A binder for this site has to cover exposed hydrophobic side chains while also accommodating the charged groups and backbone atoms around them, which give up their water as an interface forms. The target is a DNA-binding response regulator of the NarL/FixJ family from Nonomuraea, possibly a single domain of it.

Target sequence: MTAIRVLIADDQADVRGAIMMILNGTDDIEVVGEAGDGEQAVTMARELRPDVVLMDVRMPRLDGVSAAGRLTGVCAVLILTTFATDEDASRARRAGVAGFLLKDTEATALVEAVRAAARGSG

The binder is a 64-residue miniprotein that meets the target mainly through two helices.

Starting binder: MSRERKYRNALEIVEAHREKKGIPRVDDGQAEFLEDLFVYLVRLLKMEEEEARELIREVLEELQ

Here is the predicted structure of the unmutated complex.
């Protein structure tokens, strides 16, 4: 059994650390990289080929929904954001993201969403 | 999220961490974990800092 490989993309380093803490409480999820903006997220996802990218929406240079669009067919993208408009959600749906979560989601729900996204990739 | 749910959520996070480490310990790894938990409560769950510190204290007291 191999771990689910996750890339975390968020421009706030302390937020990435908190998310990694939650995922590190599991037996089956491994954080394989971190990205601080949407362009870096796309580059790293293509190189690392994670199972799932946890992608913030609001990042410099390239927003997370636009980044997700560039990763269609490469890996599953799970949007994780503080705030979302109806347009953000609509754009994410059209980009084919695996899921869309708010950051104030319970930790167990985040973990299950990652597992679900990994199962749907492929 | 209500304060009650934030408390249970934090309790589950601490329990998962301790289970993975195999012991309830206070050491260097625990300090970094508690800082990350604090950041999670304040930055992601939008708690006031004093409330987050109090919640963490209560969770740790419940679990010892």
């Amino acid at each position: 059994m191999t771990a689910i490989r996750v890339l975390i993309a968020d421009d706030q380093a302390d937020v990435r650390g908190a998310i990694m803490m939650i995922l590190n409480g599991t037996d089956d999820i491994e954080v394989v990289g971190e990205a601080g903006d949407g362009e870096q997220a796309v580059t790293m996802a293509r190189e690392l080929r994670p199972d799932v990218v946890l992608m913030d929406v609001r990042m410099p240079r390239l927003d997370g929904v636009s980044a997700a669009g560039r990763l269609t067919g490469v890996c599953a993208v799970l949007i994780l954001t503080t705030f979302a408009t109806d347009e953000d959600a609509s754009r994410a749906r059209r980009a084919g993201v695996a899921g869309f979560l708010l950051k104030d989601t319970e930790a167990t729900a985040l973990v299950e969403a990652v597992r679900a996204a990994a199962r749907g990739s492929g | 999220m209500s304060r009650e749910r934030k408390y249970r959520n934090a309790l589950e996070i601490v329990e998962a961490h301790r289970e993975k480490k195999g012991i309830p310990r206070v050491d260097d790894g625990q300090a970094e974990f508690l800082e990350d938990l604090f950041v999670y409560l304040v930055r992601l769950l939008k708690m006031e800092e004093e409330e987050a510190r109090e919640l963490i204290r209560e969770v740790l007291e419940e679990l010892q």

All structures and binding effects described here are computed, and none has been measured. Each round mutates the baseline, meaning the best binder so far. Residues belong to the binder unless identified as the target's.

## Round 1: Glu12Tyr and Leu45Gly

Glu12 in helix 1 grazes target Thr108, and Leu45 in helix 2 rests against target Asp104. What do Glu12Tyr and Leu45Gly do together?

Predicted binding is much weaker, and no reliable bound arrangement emerges. Glycine removes a packing side chain and may loosen the helix, although the bulky tyrosine could also be responsible.

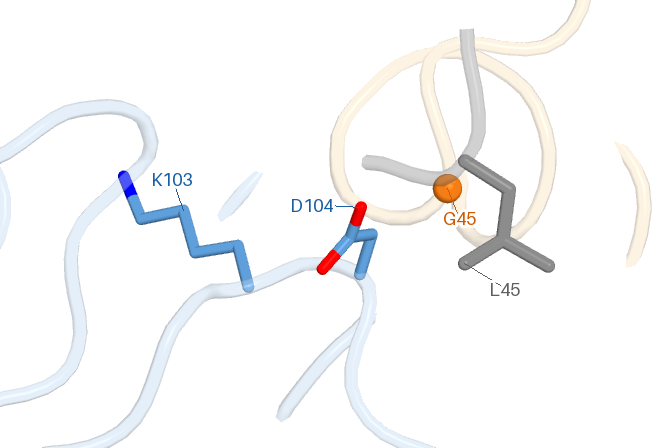
Leu45Gly is overlaid on the baseline pose near target Lys103 and Asp104, with the old side chain gray, the new one orange and target residues blue. Throughout, dashed lines are the polar contacts of just the one model drawn; the text counts only contacts that most of the models share.

## Round 2: Ile13Val and Lys20Asn

In helix 1, Ile13 touches target Met21 and Ala107. Lys20 lies along target Asn24, Gly25 and Thr26, hydrogen-bonding to the backbone of the first and last. How does shortening both, with Ile13Val and Lys20Asn, affect the design?

Predicted affinity is about the same, and the baseline stays. Val13 still meets target Met21, and Asn20 meets target Gly25 and Thr26, so the lost hydrogen bonds appear dispensable here.

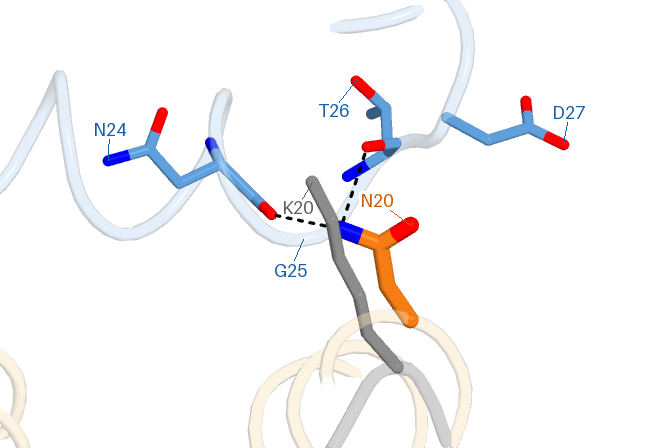
Lys20Asn is shown beside target Asn24, Gly25, Thr26 and Asp27.

## Round 3: Arg5His and Leu37Trp

Arg5 in helix 1 forms a salt bridge with target Glu106, while Leu37 in helix 2 leans on target Met21. What follows from Arg5His with Leu37Trp?

The variant scores far below the baseline and cannot be placed on the target with confidence. Tryptophan may be too large for the space beside the methionine, but its effect cannot be separated from that of the histidine.

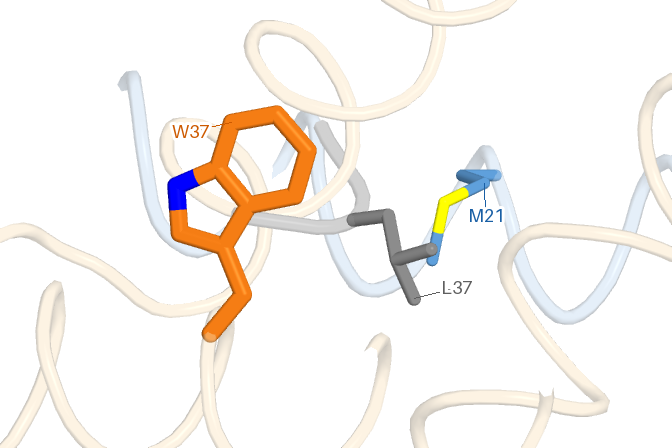
Leu37Trp is overlaid on the baseline pose next to target Met21.

## Round 4: Arg5Glu

Arg5Glu reverses the charge of the residue paired with target Glu106. How does the starting design respond?

Predicted affinity falls sharply, leaving no dependable pose. Replacing an attraction with two neighbouring carboxylates may be more than this particular design can absorb, though there are no contacts to confirm it.

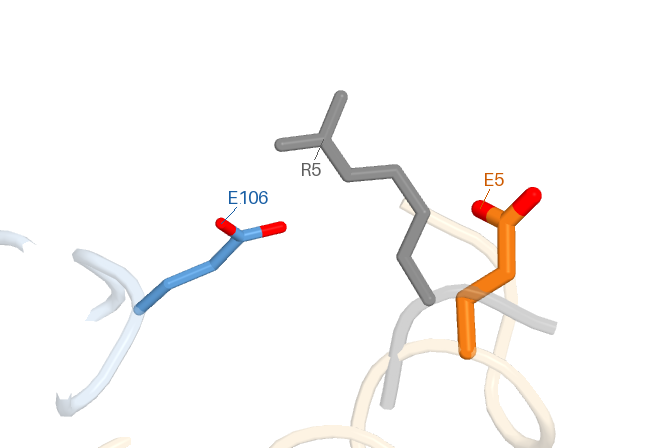
Arg5Glu is overlaid on the baseline pose opposite target Glu106.

## Round 5: Phe33Asp, Asp36Asn and Tyr40Asp

Phe33, Asp36 and Tyr40 line helix 2, and all touch target Met21. Tyr40 also contacts target Ile22 and hydrogen-bonds to the backbone of target Thr105. What happens with Phe33Asp, Asp36Asn and Tyr40Asp?

The modelled interface deteriorates severely, and the binder's position becomes uncertain. The likely cost is exchanging two aromatic rings for carboxylates, which are hard to bury against hydrophobic residues, but no single mutation is isolated.

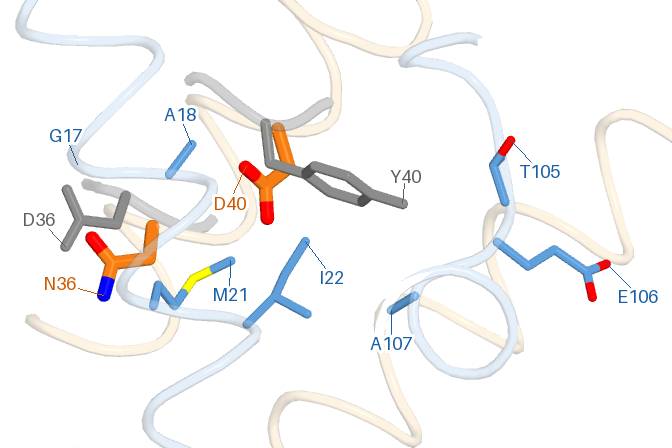
Tyr40Asp and Asp36Asn are overlaid on the baseline pose near target Ala18, Met21, Ile22 and Thr105.

## Round 6: Arg5Lys, Tyr40His and Leu45Ala

Arg5, Tyr40 and Leu45 all reach one target loop, at Glu106, Thr105 and Asp104 respectively. How do Arg5Lys, Tyr40His and Leu45Ala fare?

This variant is predicted to bind far more weakly, with no trustworthy pose. Lysine preserves the positive charge, so suspicion falls mostly on the smaller side chains at positions 40 and 45, which offer less surface for packing.

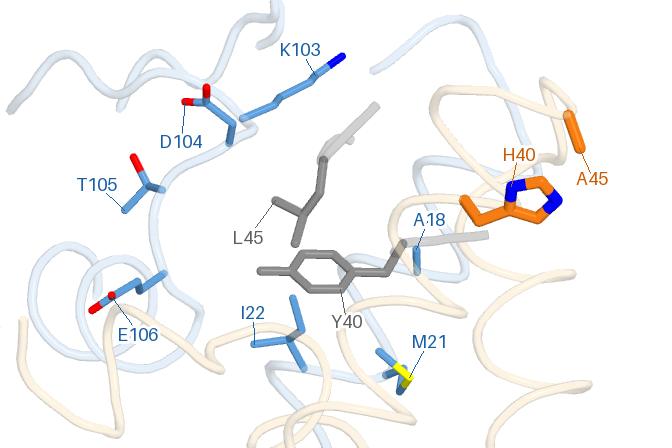
Tyr40His and Leu45Ala are overlaid on the baseline pose near target Met21, Ile22, Asp104 and Thr105.

## Round 7: Met1Asn and Lys20Asn

Met1, at the binder's tip, lies against target Glu106, and Lys20 hydrogen-bonds to the backbone of target Asn24 and Thr26. What is the effect of Met1Asn with Lys20Asn?

Predicted binding is weaker. Asn1 makes no lasting contact, and Tyr40 loses its hydrogen bond to target Thr105, although Asn20 bonds to the backbone of target Gly25 and binder Lys21 reaches target Asn24. Since Lys20Asn is tolerated in round 2, losing the methionine is the likelier cause.

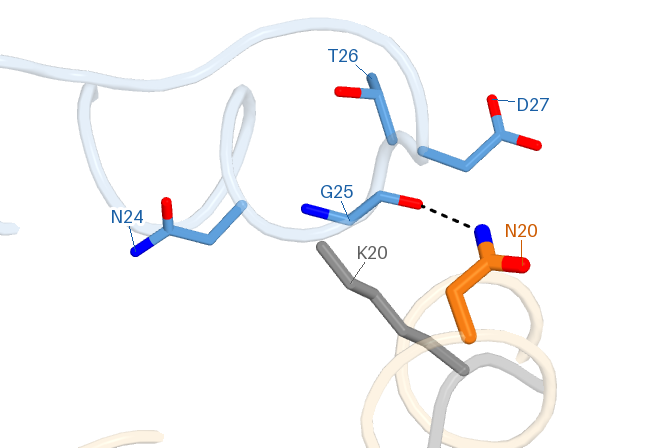
Lys20Asn is shown with the target stretch from Asn24 to Asp27.

## Round 8: Val39Ile and Arg43Met

In helix 2, Val39 sits against target Asp14 and Ala18. Arg43 forms a salt bridge with that aspartate and a hydrogen bond with target Gln12. Where do Val39Ile and Arg43Met leave the design?

It scores far below the baseline, without a credible bound pose. Methionine cannot reproduce arginine's polar interactions, which probably matters, and isoleucine's extra carbon may add crowding.

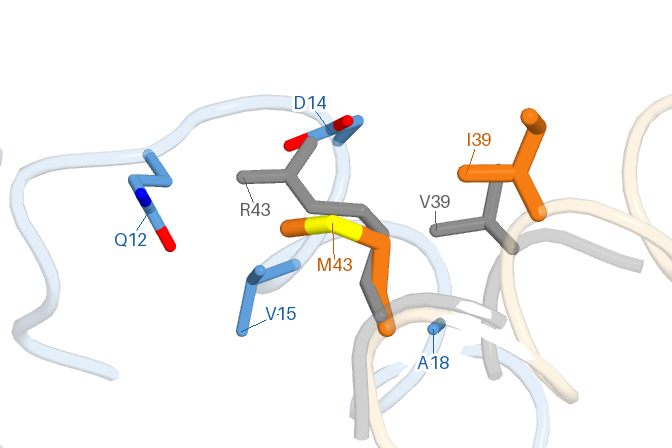
Arg43Met and Val39Ile are overlaid on the baseline pose by target Gln12, Asp14, Val15 and Ala18.

## Round 9: Glu15Arg, Asp36Asn and Lys46Arg

Glu15 in helix 1 has no stable target contact, Asp36 touches target Met21, and the loop residue Lys46 brushes target Thr82. What comes of Glu15Arg, Asp36Asn and Lys46Arg?

Predicted affinity rises, and all three mutations enter the baseline. Asn36 fits against target Gly17 and Ala18 as well as Met21, and binder Met1 gains contact with target Thr105. Neither arginine adds a contact. A neutral amide is plausibly easier to bury than a carboxylate, and a more positive binder may suit this acidic target, but the credit belongs to the set.

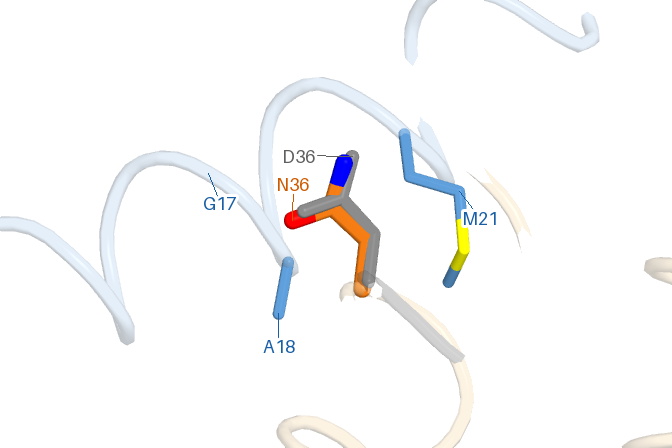
Asp36Asn is shown facing target Gly17, Ala18 and Met21.

## Round 10: Asn9Tyr and Tyr40Val

Asn9 in helix 1 touches target Glu106 and hydrogen-bonds to the backbone of target Ala107. Tyr40, lying on target Met21 and Ile22, now bonds to the backbone of both target Thr105 and Ala107. How do Asn9Tyr and Tyr40Val change the prediction?

The modelled interface deteriorates greatly, and no pose is convincing. Valine has neither tyrosine's reach nor its hydroxyl, and a large ring at position 9 may crowd the target loop.

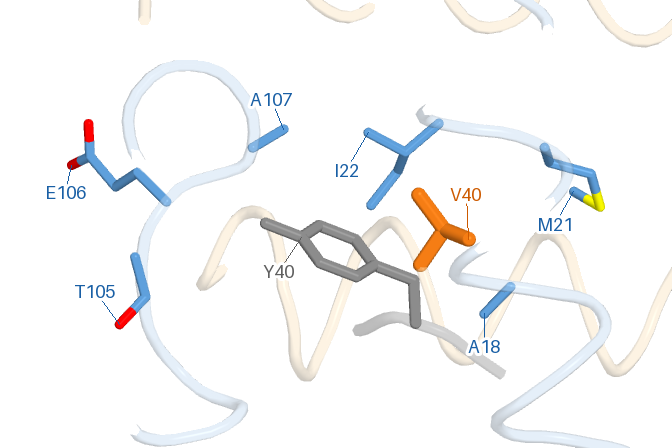
Tyr40Val is shown with target Met21, Ile22, Thr105 and Ala107.

## Round 11: Tyr40Met and Arg43Met

Tyr40 spans the target's hydrophobic patch and neighbouring loop, while Arg43 pairs with target Asp14. What if Tyr40Met and Arg43Met are made together?

Predicted binding is far weaker, with the binder's placement unresolved. Methionine offers flexible hydrophobic bulk but replaces neither the hydroxyl nor the positive charge, and either loss could explain the result.

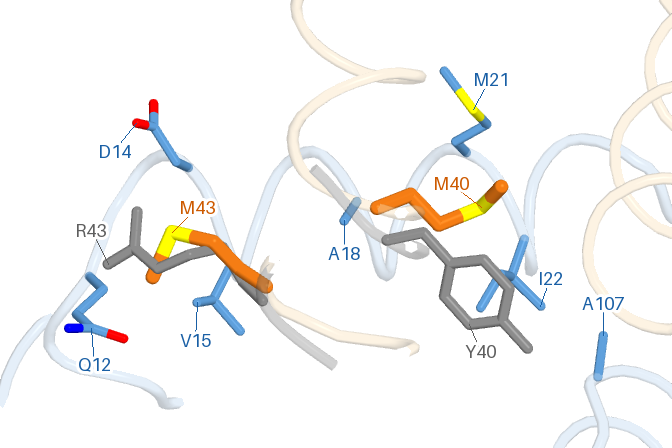
Tyr40Met and Arg43Met are shown near target Gln12, Asp14, Met21 and Ile22.

## Round 12: Arg5Trp and Tyr40Met

Arg5 pairs with target Glu106, between the two target residues whose backbone Tyr40 bonds to. How does Arg5Trp with Tyr40Met compare with the baseline?

It scores far below, and no reliable complex forms in the model. Arg43 is intact this time, which strengthens the case against Tyr40Met, although tryptophan may carry its own penalty.

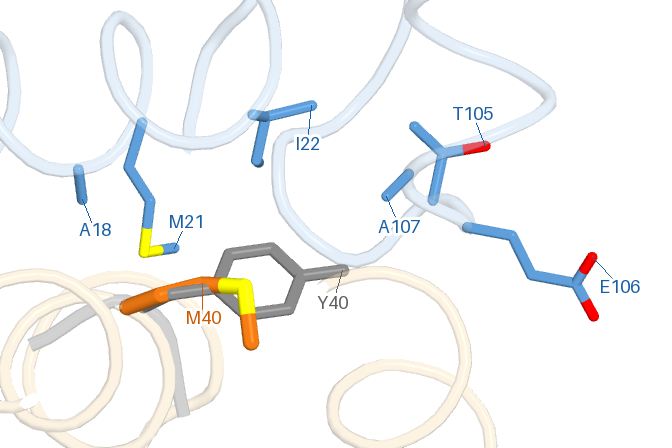
Tyr40Met is shown among target Met21, Ile22, Thr105 and Ala107.

## Round 13: Ala16Lys, Phe33Met and Tyr40Phe

Ala16 in helix 1 sits against target Gly25. Phe33 and Tyr40 both touch target Met21, with the tyrosine also bonding to the target loop. What do Ala16Lys, Phe33Met and Tyr40Phe produce?

Predicted affinity falls steeply. Phe40 contacts target Ile22 and Ala107 but makes no hydrogen bonds, while Lys16 and Met33 only skim their partners. Ile13, Asn36 and Leu37 lose contact with target Ala107, Gly17 and Met21 respectively. The tyrosine hydroxyl may help seat the whole interface, though the other two mutations could also loosen it.

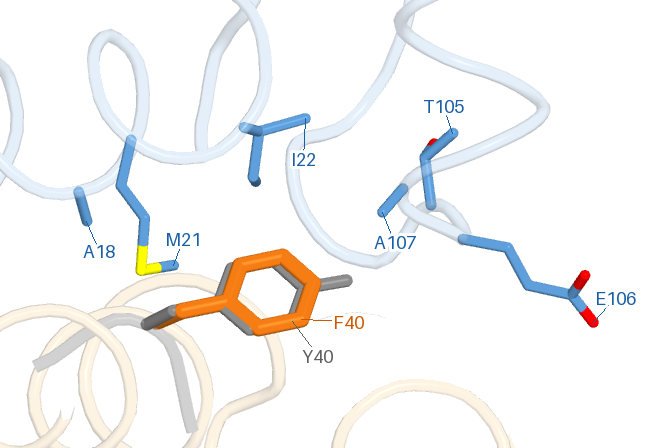
Tyr40Phe is shown beside target Met21, Ile22, Thr105 and Ala107.

## Round 14: Val39Ser and Arg46Lys

Val39 contacts target Asp14 and Ala18, and Arg46 just reaches target Thr82. What difference do Val39Ser and Arg46Lys make?

Predicted binding is essentially unchanged, and neither mutation is kept. Ser39 gives up target Ala18 but stays against target Asp14, where Arg43 adds some packing. Position 39 therefore seems able to accept a small polar residue.

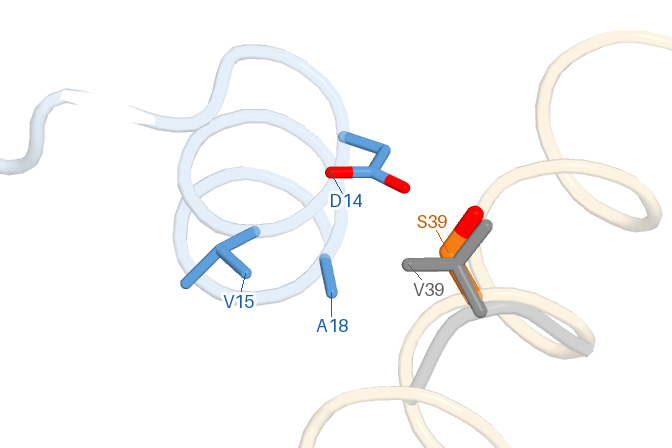
Val39Ser is shown next to target Asp14, Val15 and Ala18.

## Round 15: Tyr40His and Leu45Ala

Tyr40 bonds to the backbone of target Thr105 and Ala107, and Leu45 rests on target Asp104. How do Tyr40His and Leu45Ala behave with Arg5 left in place?

The design is predicted to bind much more weakly and has no well-defined pose. This suggests that Arg5Lys is not needed to explain round 6. Histidine may be too short to do tyrosine's job, but the trimmed leucine remains a possible cause.

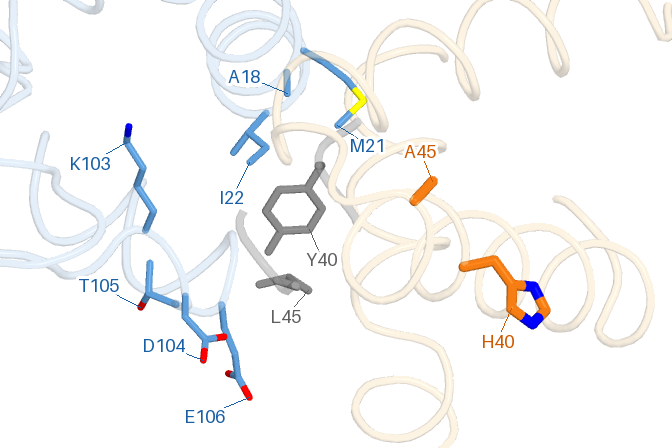
Tyr40His and Leu45Ala are overlaid on the baseline pose by target Met21, Ile22, Lys103 and Asp104.

## Round 16: Glu19Arg

Glu19 in helix 1 makes no persistent contact with the target. What does Glu19Arg do on its own?

The variant is predicted to bind more tightly and becomes the baseline. Arg19 has no steady partner either, so contacts do not explain the gain. Longer-range attraction to the acidic target is one possibility, and a more stable helix is another.

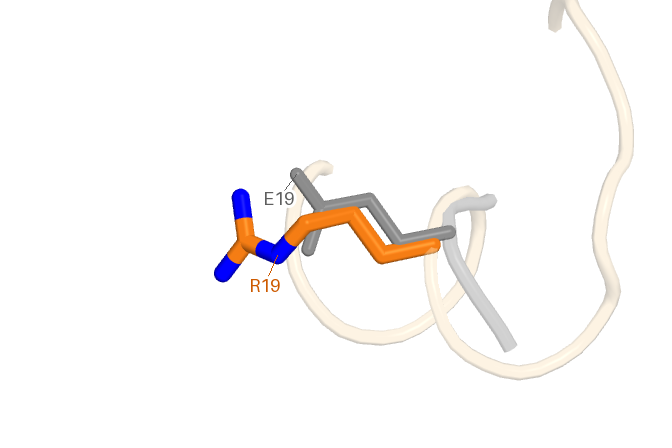
Glu19Arg is shown with no target residue near enough to draw.

## Round 17: Arg5Glu

Arg5 still forms its salt bridge with target Glu106. What does Arg5Glu do in the current baseline?

It scores about level and is not carried forward. Glu5 sits close to the like-charged target Glu106, yet the large penalty of round 4 is absent. The mutations adopted since then, which make the binder more positive, may have reduced its reliance on this salt bridge.

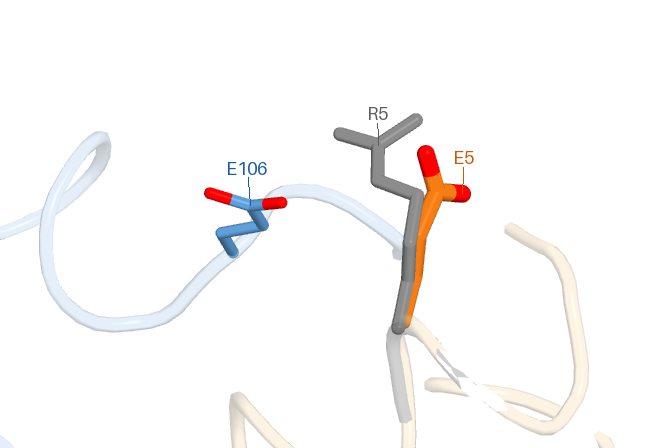
Arg5Glu is shown beside target Glu106.

## Round 18: Leu44Ile and Arg46Lys

Leu44 in helix 2 nestles against target Val15 and Lys103, and Arg46 lightly touches target Thr82. What results from Leu44Ile with Arg46Lys?

The modelled interface deteriorates. Ile44 keeps both partners, but Lys46 has no steady contact. Met1 and Tyr40 lose their hold on target Thr105 and Val39 leaves target Ala18, although Ile13 and Lys20 gain packing with target Ile22 and Gly25 respectively. Because Arg46Lys is tolerated in round 14, the likelier cause is isoleucine, whose branch near the backbone may shift how the helix sits.

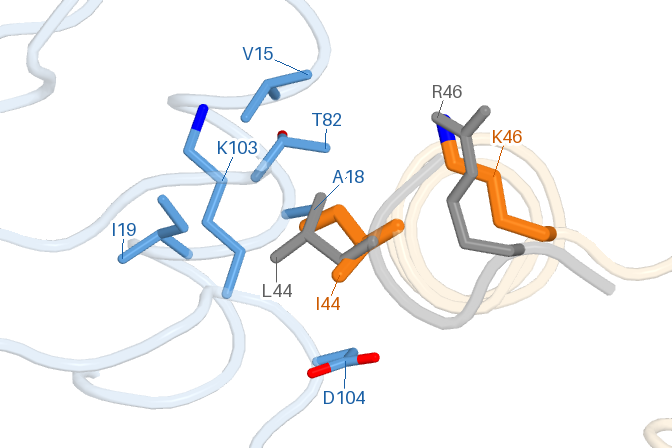
Leu44Ile and Arg46Lys are shown near target Val15, Ala18, Thr82 and Lys103.

## Round 19: Arg5Glu and Asn9Ser

Arg5 pairs with target Glu106, while Asn9 touches that glutamate and hydrogen-bonds to the backbone of target Ala107. What happens when Arg5Glu is joined by Asn9Ser?

Predicted binding is stronger, and both mutations are kept. Ser9 preserves asparagine's interactions, and Glu5 lies near target Glu106. Met1, Ile13 and Asn36 gain packing with target Asp104, Ile22 and Ala18 respectively, while Tyr40 leaves target Met21. Arg5Glu alone is neutral in this baseline, so the gain probably comes from Asn9Ser, alone or in concert with it. The shorter side chain may let helix 1 settle more snugly.

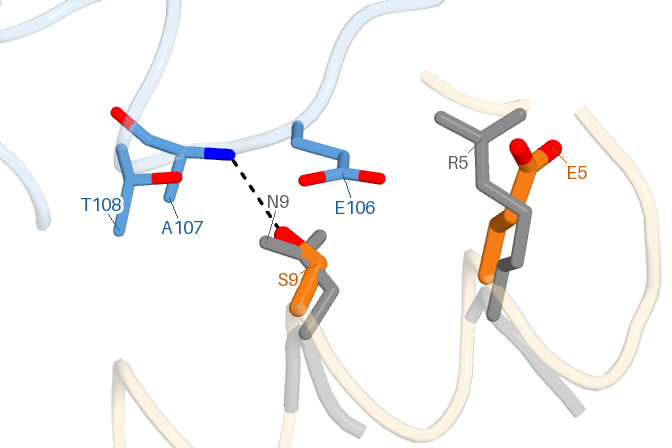
Asn9Ser and Arg5Glu are shown with target Glu106, Ala107 and Thr108.

## The resulting design

The best design is that of round 19, which is predicted to bind far more tightly than the start and has a confidently modelled interface. It carries Arg5Glu, Asn9Ser, Glu15Arg, Glu19Arg, Asp36Asn and Lys46Arg.

Final binder: MSREEKYRSALEIVRAHRRKKGIPRVDDGQAEFLENLFVYLVRLLRMEEEEARELIREVLEELQ

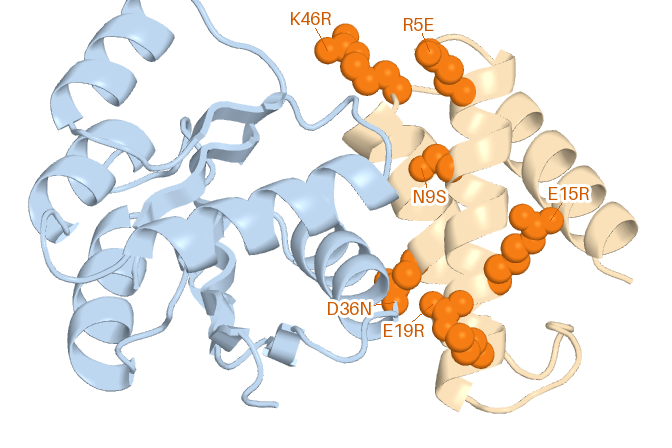
The whole complex shows the target in pale blue and the binder in pale orange, with side chains that differ from the start as orange spheres.

## What this target wants

The predictions favor a hydrophobic centre, with Ile13, Phe33 and Leu37 around target Met21, and a tyrosine at position 40 that touches target Ile22 and hydrogen-bonds to the backbone of target Thr105 and Ala107. Every variant lacking that tyrosine scores far below its baseline, although each also carries other mutations.

Around this centre, they favor a neutral amide at position 36, a small hydrogen-bonding residue at 9, arginine at 43 for target Asp14 and Gln12, leucines at 44 and 45, and methionine at 1. Away from direct contact, arginine is preferred to glutamate at 19 and possibly at 15. Positions 13, 20 and 39 appear to tolerate some smaller side chains, while the charge acceptable at position 5 depends on the rest of the binder.

The changes to avoid, judged mostly from combined mutations, are replacing Tyr40, placing carboxylates against the hydrophobic patch, removing the charge at 43, adding large rings at 9 or 37, and reshaping or shrinking the leucines at 44 and 45.